Client: The target is UPF0235 protein Dbac_0406 from Desulfovibrionales: MCTDHPVFAGPAKNGGWRLGIWVQPGARKTEVAGLHGDFLKIRVQARAVDNKANSALTVFVSKILGIKASQVVIESGHASRQKNLLLDVEEEPDWKVFSEKALGKP

The starting nanobody, numbered sequentially along its chain, is: QVQLVESGGGLVRTGGSLRLSCAASGSGFSISLTKWYRQAPGLQREWIATILSSNYPKYASSVEGRFTGSRENEETVYLYLNNLEPEDTAVYYCEVRFSDDDDDYWGQGTQVTVSS

Computed backbone of the complex, before any changes:
């Protein structure tokens, strides 16, 4: 059987996994804000879509996955709201666990 | 402007079921995240569920396995309440976020009453 994964995640071409992220800057805290099309919408505390926002995003994702920040690489969209992240992982993430941790507590 | 209306509450016996709905109007944007809360008289509002999608929910332990959230369409979401107990008696609220809006929106609530 094929393993189901969320619309914002897929296997990467050369190993690992890809996340499609839609970044919303200017938030009071970094958090998941839902879906934007096929992308996971994440609010970030940074005021603009820049290196600070990119760092906040990669740290947020790496903590949820329990991996090093260096294992989360922005593949495309460094200056765009629409970003593709590469996850340098050997096994498919548990997307249910990822989602539960990413949604946090209210 | 934007209005959220919860509905589907009512009086049911212990063990019964209800389907709550949260419907948005006037926004022009799709719902991107839904949170459900409840508040019993004299108590603080309690978070019970966060729904990213039907396949990616998160539930409070008090309702997990009994409550199921789903998305009907871009403007309407449901919360299915099963195996209801008197302790589930409360006003139920939805809070939604839209895809292109930075604000959080709340409904006015729908009463659920579970009799023994």
């Amino acid at each position: 059987m094929c393993t189901d994964h969320p619309v914002f995640a897929g296997p990467a071409k050369n190993g690992g996994w890809r996340l499609g992220i839609w970044v919303q800057p200017g938030a009071r805290k970094t958090e998941v804000a839902g879906l934007h099309g096929d992308f996971l919408k994440i609010r970030v505390q940074a005021r603009a879509v820049d290196n600070k926002a990119n760092s906040a995003l990669t740290v947020f994702v790496s903590k949820i996955l329990g991996i090093k920040a260096s294992q989360v690489v922005i593949e495309s969209g460094h200056a765009s709201r629409q970003k593709n992240l590469l996850l340098d992982v050997e096994e498919e993430p548990d997307w249910k666990v990822f989602s539960e941790k990413a949604l946090g507590k209210p | 402007q934007v209005q959220l209306v919860e509905s589907g509450g009512g009086l049911v016996r212990t063990g019964g079921s209800l389907r709550l709905s949260c419907a948005a109007s006037g926004s022009g944007f799709s719902i991107s995240l839904t949170k459900w809360y409840r508040q019993a008289p004299g108590l603080q509002r309690e978070w019970i569920a966060t729904i990213l999608s039907s396949n990616y929910p998160k539930y409070a332990s008090s309702v997990e396995g009994r409550f199921t959230g789903s998305r009907e369409n871009e403007e309407t979401v449901y919360l299915y309440l099963n195996n209801l107990e008197p302790e589930d008696t409360a006003v139920y609220y939805c809070e939604v976020r839209f895809s292109d809006d930075d604000d959080d929106y709340w409904g006015q609530g729908t009463q659920v009453t579970v009799s023994s």

Consultant: All structures and binding effects here are model predictions, with nothing measured.

Client: Binder Leu52, in CDR2, rests against target Gly34, Leu35, Leu40 and Leu103. Does Leu52→Asp sacrifice binding strength?

Consultant: Yes, predicted strength falls sharply, and no reliable pose emerges. Burying a charge among leucines is probably costly.

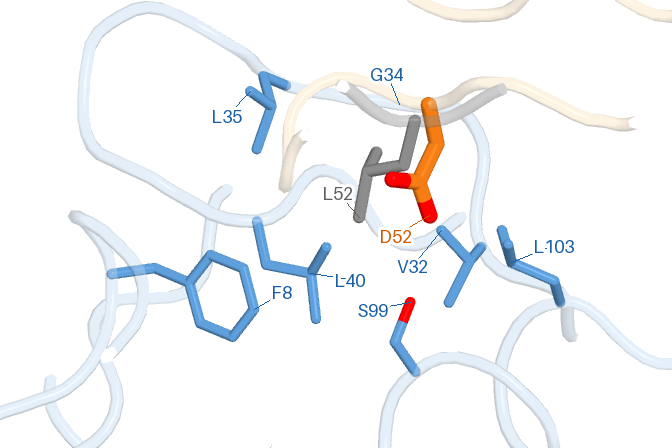
Leu52→Asp (old side chain gray, new orange, target blue), overlaid on the reference pose near target Leu35, Leu40 and Leu103. These views use one predicted model apiece and draw its polar contacts as dashes; the description keeps to bonds found in a majority of the models.

Client: At that same leucine-lined spot, how does Leu52→Met look for binding?

Consultant: Poor; predicted binding deteriorates. Methionine keeps the same neighbors, and binder Asp100 gains a hydrogen bond to target His36, so contacts don't explain the loss. Branched leucine may simply fit better.

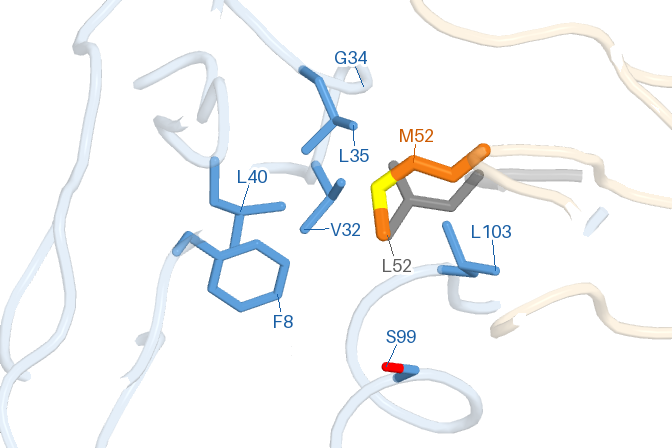
Leu52→Met beside target Gly34, Leu35, Leu40 and Leu103.

Client: Binder Ser32, in CDR1, lies against target Gly34 and hydrogen-bonds to the backbone of Ala33 and Leu35. Give me a call on Ser32→Tyr: keep, cut, or indifferent?

Consultant: Cut; modelled binding worsens greatly, with no trustworthy placement. A ring probably cannot fit so close to the target's strand.

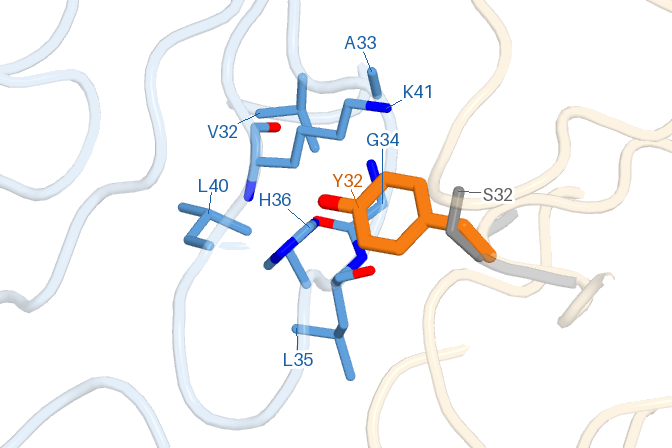
Ser32→Tyr, overlaid on the reference pose near target Ala33, Gly34 and Leu35.

Client: Binder Leu33 touches target Ala33 and Gly34, while binder Lys58 meets target Glu100 and Leu103 and hydrogen-bonds to the Glu100 and Gly104 backbone. Does Leu33→Asn + Lys58→Val make the binder stick better?

Consultant: No, predicted binding is far worse and the pose uncertain. Losing either the greasy contact or lysine's hydrogen bonds could be responsible.

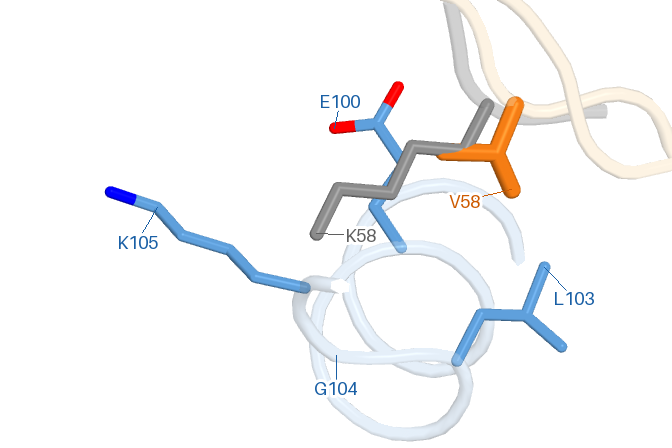
Lys58→Val, overlaid on the reference pose near target Glu100, Leu103 and Gly104.

Client: Returning to binder Leu52 among the target's leucines, does Leu52→Arg bind more tightly or more loosely than the reference?

Consultant: Far more loosely, the model predicts, without settling on a pose. The patch seems to reject either charge.

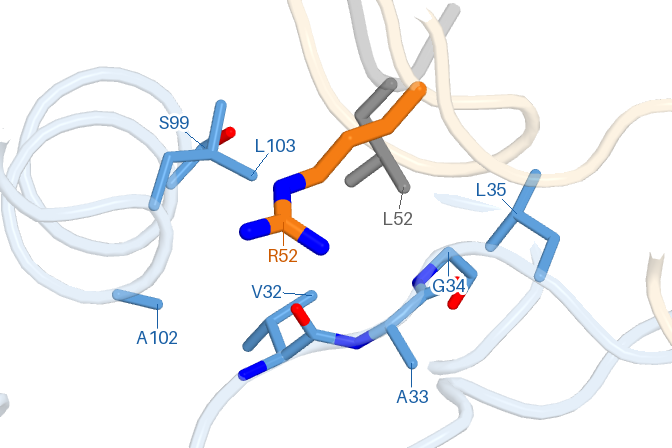
Leu52→Arg, overlaid on the reference pose near target Gly34, Leu35 and Leu103.

Client: How does Ser32→Val, at the serine bonded to the target's backbone, change affinity?

Consultant: It probably lowers it greatly, and the computed pose is doubtful. Valine lacks the hydroxyl, and even its modest branching may crowd the strand.

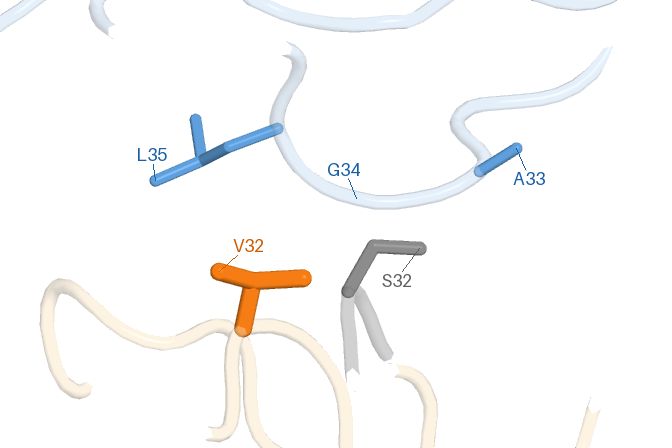
Ser32→Val beside target Ala33, Gly34 and Leu35.

Client: Take that serine together with binder Ser99, in CDR3, whose backbone hydrogen-bonds to target Lys41. Does Ser32→Met + Ser99→Thr sacrifice strength?

Consultant: Yes, heavily in the prediction, leaving no dependable complex. That fits a need for serine at 32, though threonine's share is unknown.

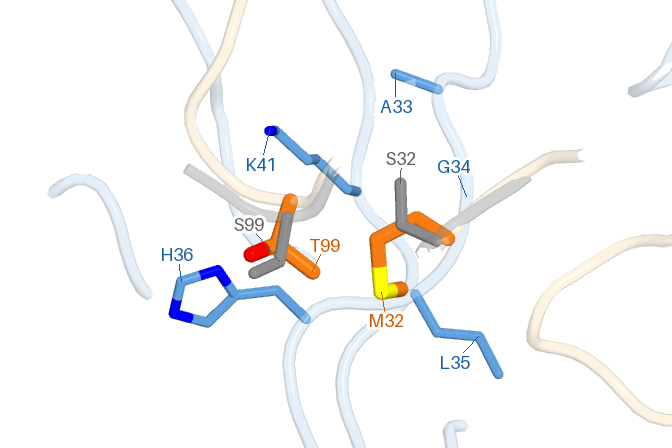
Ser32→Met + Ser99→Thr, overlaid on the reference pose near target Gly34, Leu35 and Lys41.

Client: Binder Thr50, in CDR2, touches target Leu103. How does Thr50→Leu look?

Consultant: Very poor; predicted binding collapses and the placement is unreliable. Leucine suits a greasy neighbor chemically, but may be too large here, and it removes a hydroxyl.

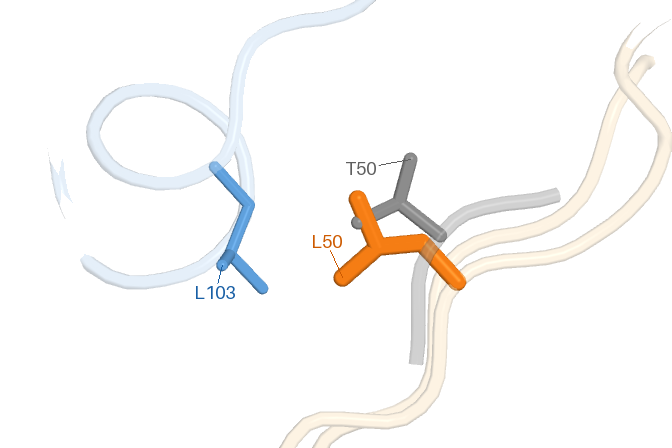
Thr50→Leu beside target Leu103.

Client: Binder Tyr56, in CDR2, nestles against target Pro6, Trp95, Lys96 and Ser99. Your call on Tyr56→Arg?

Consultant: Cut; predicted binding is much worse, with no convincing pose. A positive charge probably suits neither the nonpolar rings nor target Lys96.

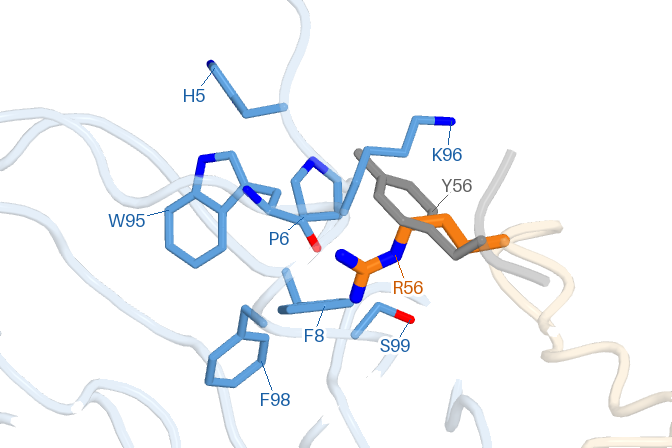
Tyr56→Arg, overlaid on the reference pose near target Pro6, Trp95 and Lys96.

Client: Does Leu52→Trp, facing target Gly34 and the surrounding leucines, make the binder stick better?

Consultant: No, computed binding is far worse, and the docking is unresolved. The double ring likely overfills the space.

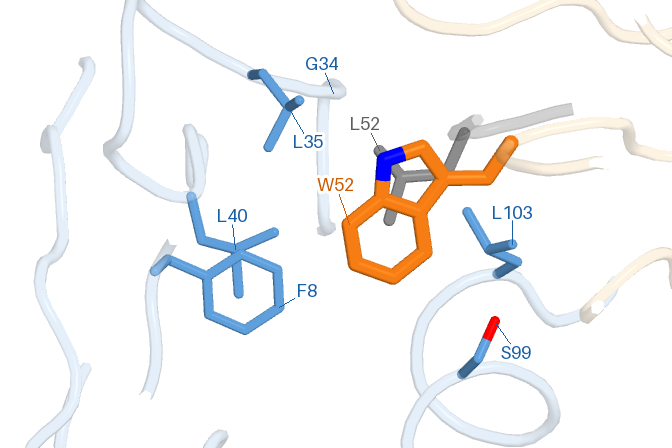
Leu52→Trp beside target Phe8, Leu35, Leu40 and Leu103.

Client: And does Leu52→Phe, in that same patch, bind more tightly or more loosely?

Consultant: Much more loosely by prediction, again without a credible pose. Shape apparently matters here as well as hydrophobicity.

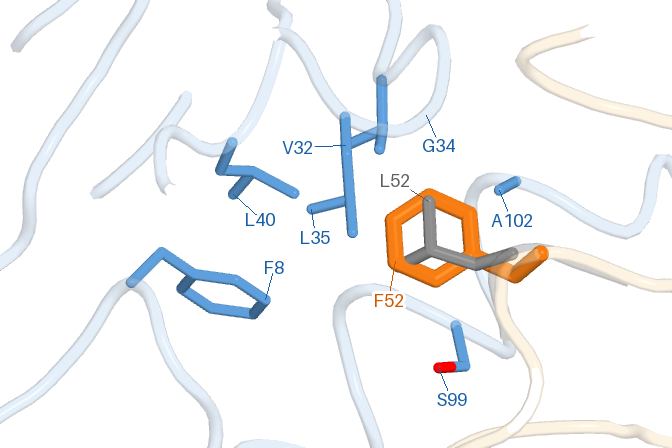
Leu52→Phe beside target Phe8, Leu35 and Leu40.

Client: How does Tyr56→Ile, at the ring touching target Pro6 and Trp95, change affinity?

Consultant: It probably raises it, so this mutant becomes the reference. Isoleucine keeps target Pro6 and Ser99, trading Trp95 and Lys96 for Phe98 and Leu103, plausibly a good nonpolar fit. Binder Trp47 gains target Gly104 and Lys105, binder Ser32 rearranges its hydrogen bonds, and binder Leu52 loses target Leu40.

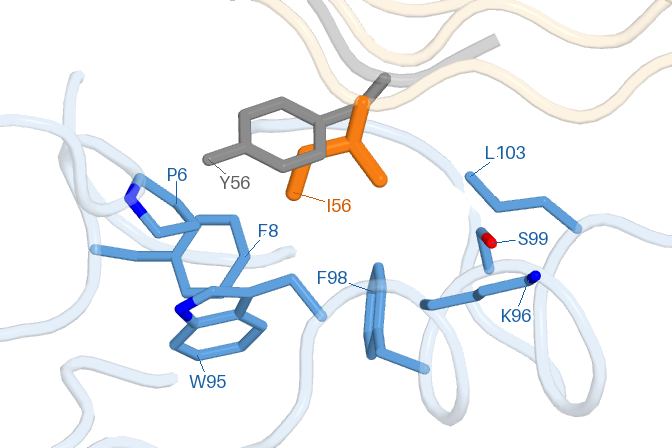
Tyr56→Ile beside target Pro6, Trp95, Phe98 and Leu103.

Client: Binder Ile56 now occupies that patch, and binder Asp100, in CDR3, hydrogen-bonds to target His36. Does Ile56→Thr + Asp100→Tyr sacrifice strength?

Consultant: Yes, a great deal in the model, which finds no firm pose. Threonine may be too small and polar, or tyrosine too bulky; the pair cannot tell us which.

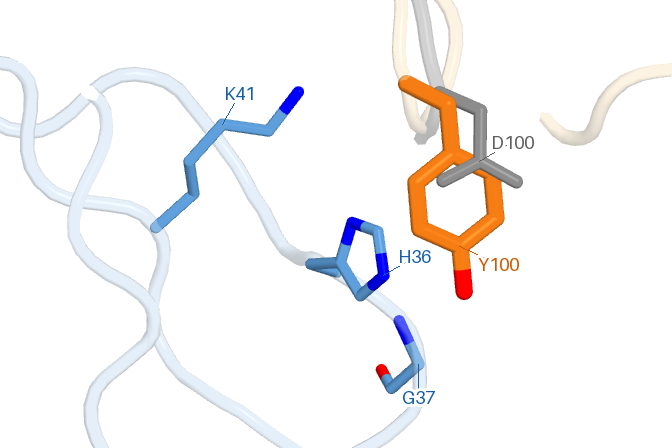
Asp100→Tyr, overlaid on the reference pose near target His36, Gly37 and Lys41.

Client: Binder Asp104, in CDR3, only grazes target Arg43 in this reference. How does Asp104→Glu look?

Consultant: Very poor; predicted binding drops steeply and the pose is in doubt. With the charge preserved, so faint a contact doesn't explain it. Perhaps aspartate helps shape the loop.

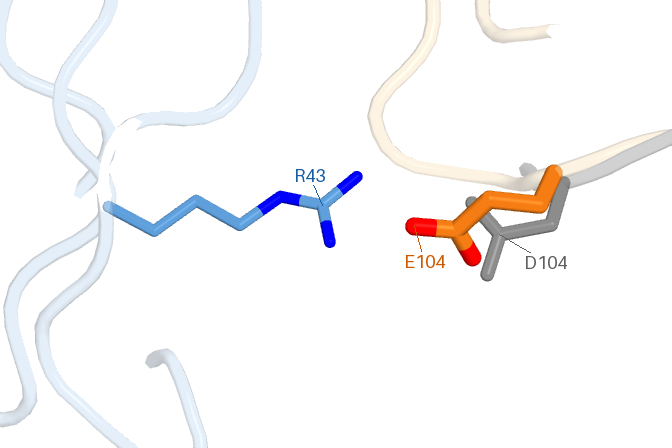
Asp104→Glu, overlaid on the reference pose near target Arg43.

Client: Binder Pro57, in CDR2, just brushes target Ser99, and binder Asp100 still bonds to target His36. Your call on Pro57→Tyr + Asp100→Met?

Consultant: Keep; predicted binding improves, and both mutations enter the reference. Tyr57's backbone hydrogen-bonds to target Ser99, and Met100 lies against target His36. Binder Lys58 gains a hydrogen bond to target Glu100's backbone and binder Arg97 contacts target Arg43, while binder Leu52 loses target Phe8 and Phe98. A freed backbone amide or methionine's packing could help, but neither is isolated.

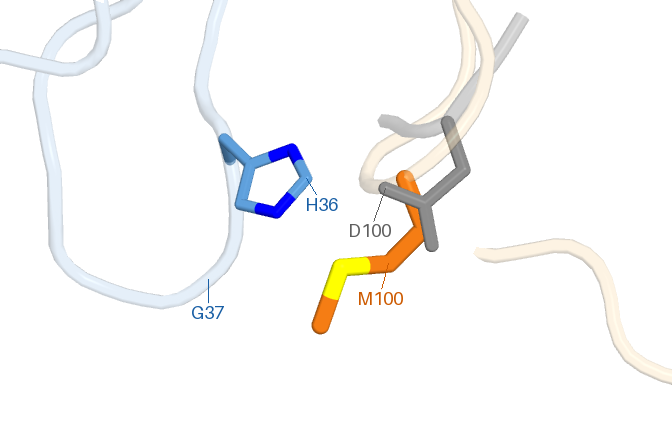
Asp100→Met beside target His36 and Gly37.

Client: Binder Leu33 still touches target Ala33 and Gly34. Binder Lys58 salt-bridges target Glu100, bonds to its backbone and contacts Leu103 and Gly104. Does Leu33→Phe + Lys58→Leu make the binder stick better?

Consultant: No, predicted binding is far worse, with no secure placement. Leucine cannot form that salt bridge, and phenylalanine may crowd the strand; either could be the cause.

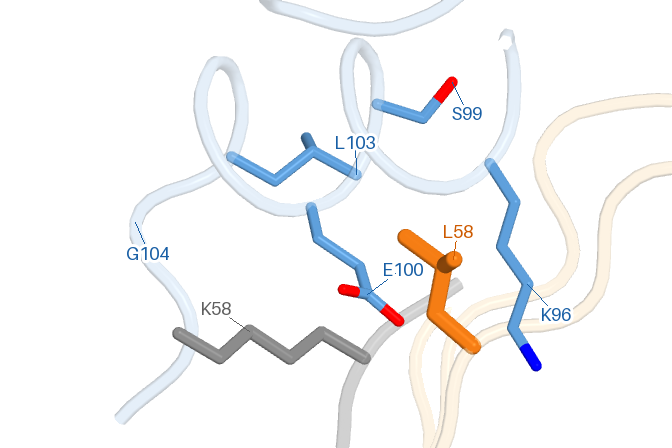
Lys58→Leu beside target Glu100, Leu103 and Gly104.

Client: Binder Ile56 currently touches target Pro6, Phe8, Trp95 and Phe98. Does Ile56→Tyr bind more tightly or more loosely than the reference?

Consultant: More tightly, the model predicts, so it is kept. Tyrosine contacts target Pro6, Trp95 and Phe98 and hydrogen-bonds to Asp4's backbone. Binder Leu52 gains target Phe98 and Leu103, although binder Tyr57 and Lys58 lose their hydrogen bonds to target Ser99 and Glu100. Since isoleucine won earlier, the changes at 57 and 100 seem to alter which side chain fits best.

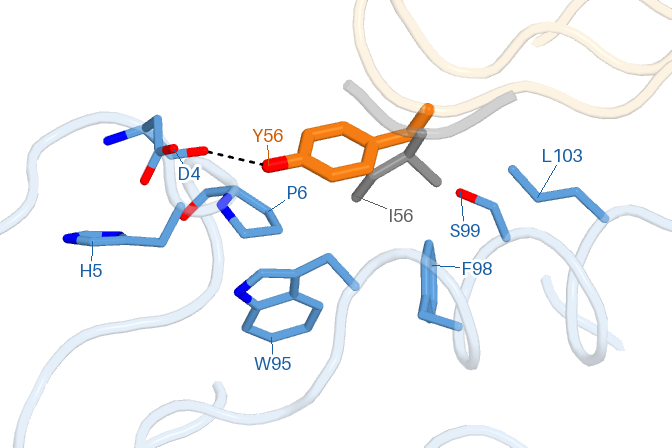
Ile56→Tyr beside target Asp4, Pro6, Trp95 and Phe98.

Client: Which design is best overall?

Consultant: That last mutant, whose net change is Pro57→Tyr + Asp100→Met. It has a confidently modelled interface and is predicted to bind far better than the start: QVQLVESGGGLVRTGGSLRLSCAASGSGFSISLTKWYRQAPGLQREWIATILSSNYYKYASSVEGRFTGSRENEETVYLYLNNLEPEDTAVYYCEVRFSMDDDDYWGQGTQVTVSS

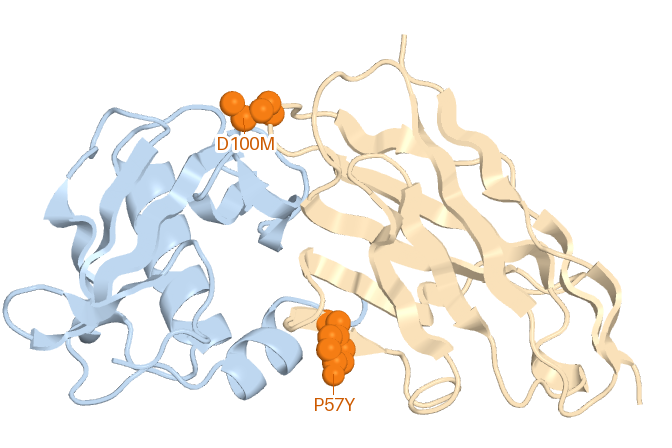
The final complex, target pale blue and binder pale orange, with side chains that differ from the start as orange spheres.

Client: What does this target want from a binder?

Consultant: The predictions favor closely fitted hydrophobic contacts with polar anchors around them. On the binder, that means leucine at 52 against target Gly34, Leu35 and Leu103, small serine at 32 against the target's strand, and threonine at 50 beside target Leu103. Position 56 takes tyrosine or isoleucine near target Pro6 and Phe98, depending on the surrounding sequence.

Tyr57 and Met100 are favored as a pair. Leu33 and Lys58, the partner of target Glu100, look worth retaining, though they are only changed together. In the final model, binder Lys35 and Arg97 form salt bridges with target Glu31, binder Asp102 with target Arg81, and binder Asp104 with target Arg43, while the CDR3 backbone hydrogen-bonds to target Lys41.

The predictions disfavor charges or aromatic rings at binder position 52, arginine at 56, larger side chains at 32 or 50, and even glutamate at 104.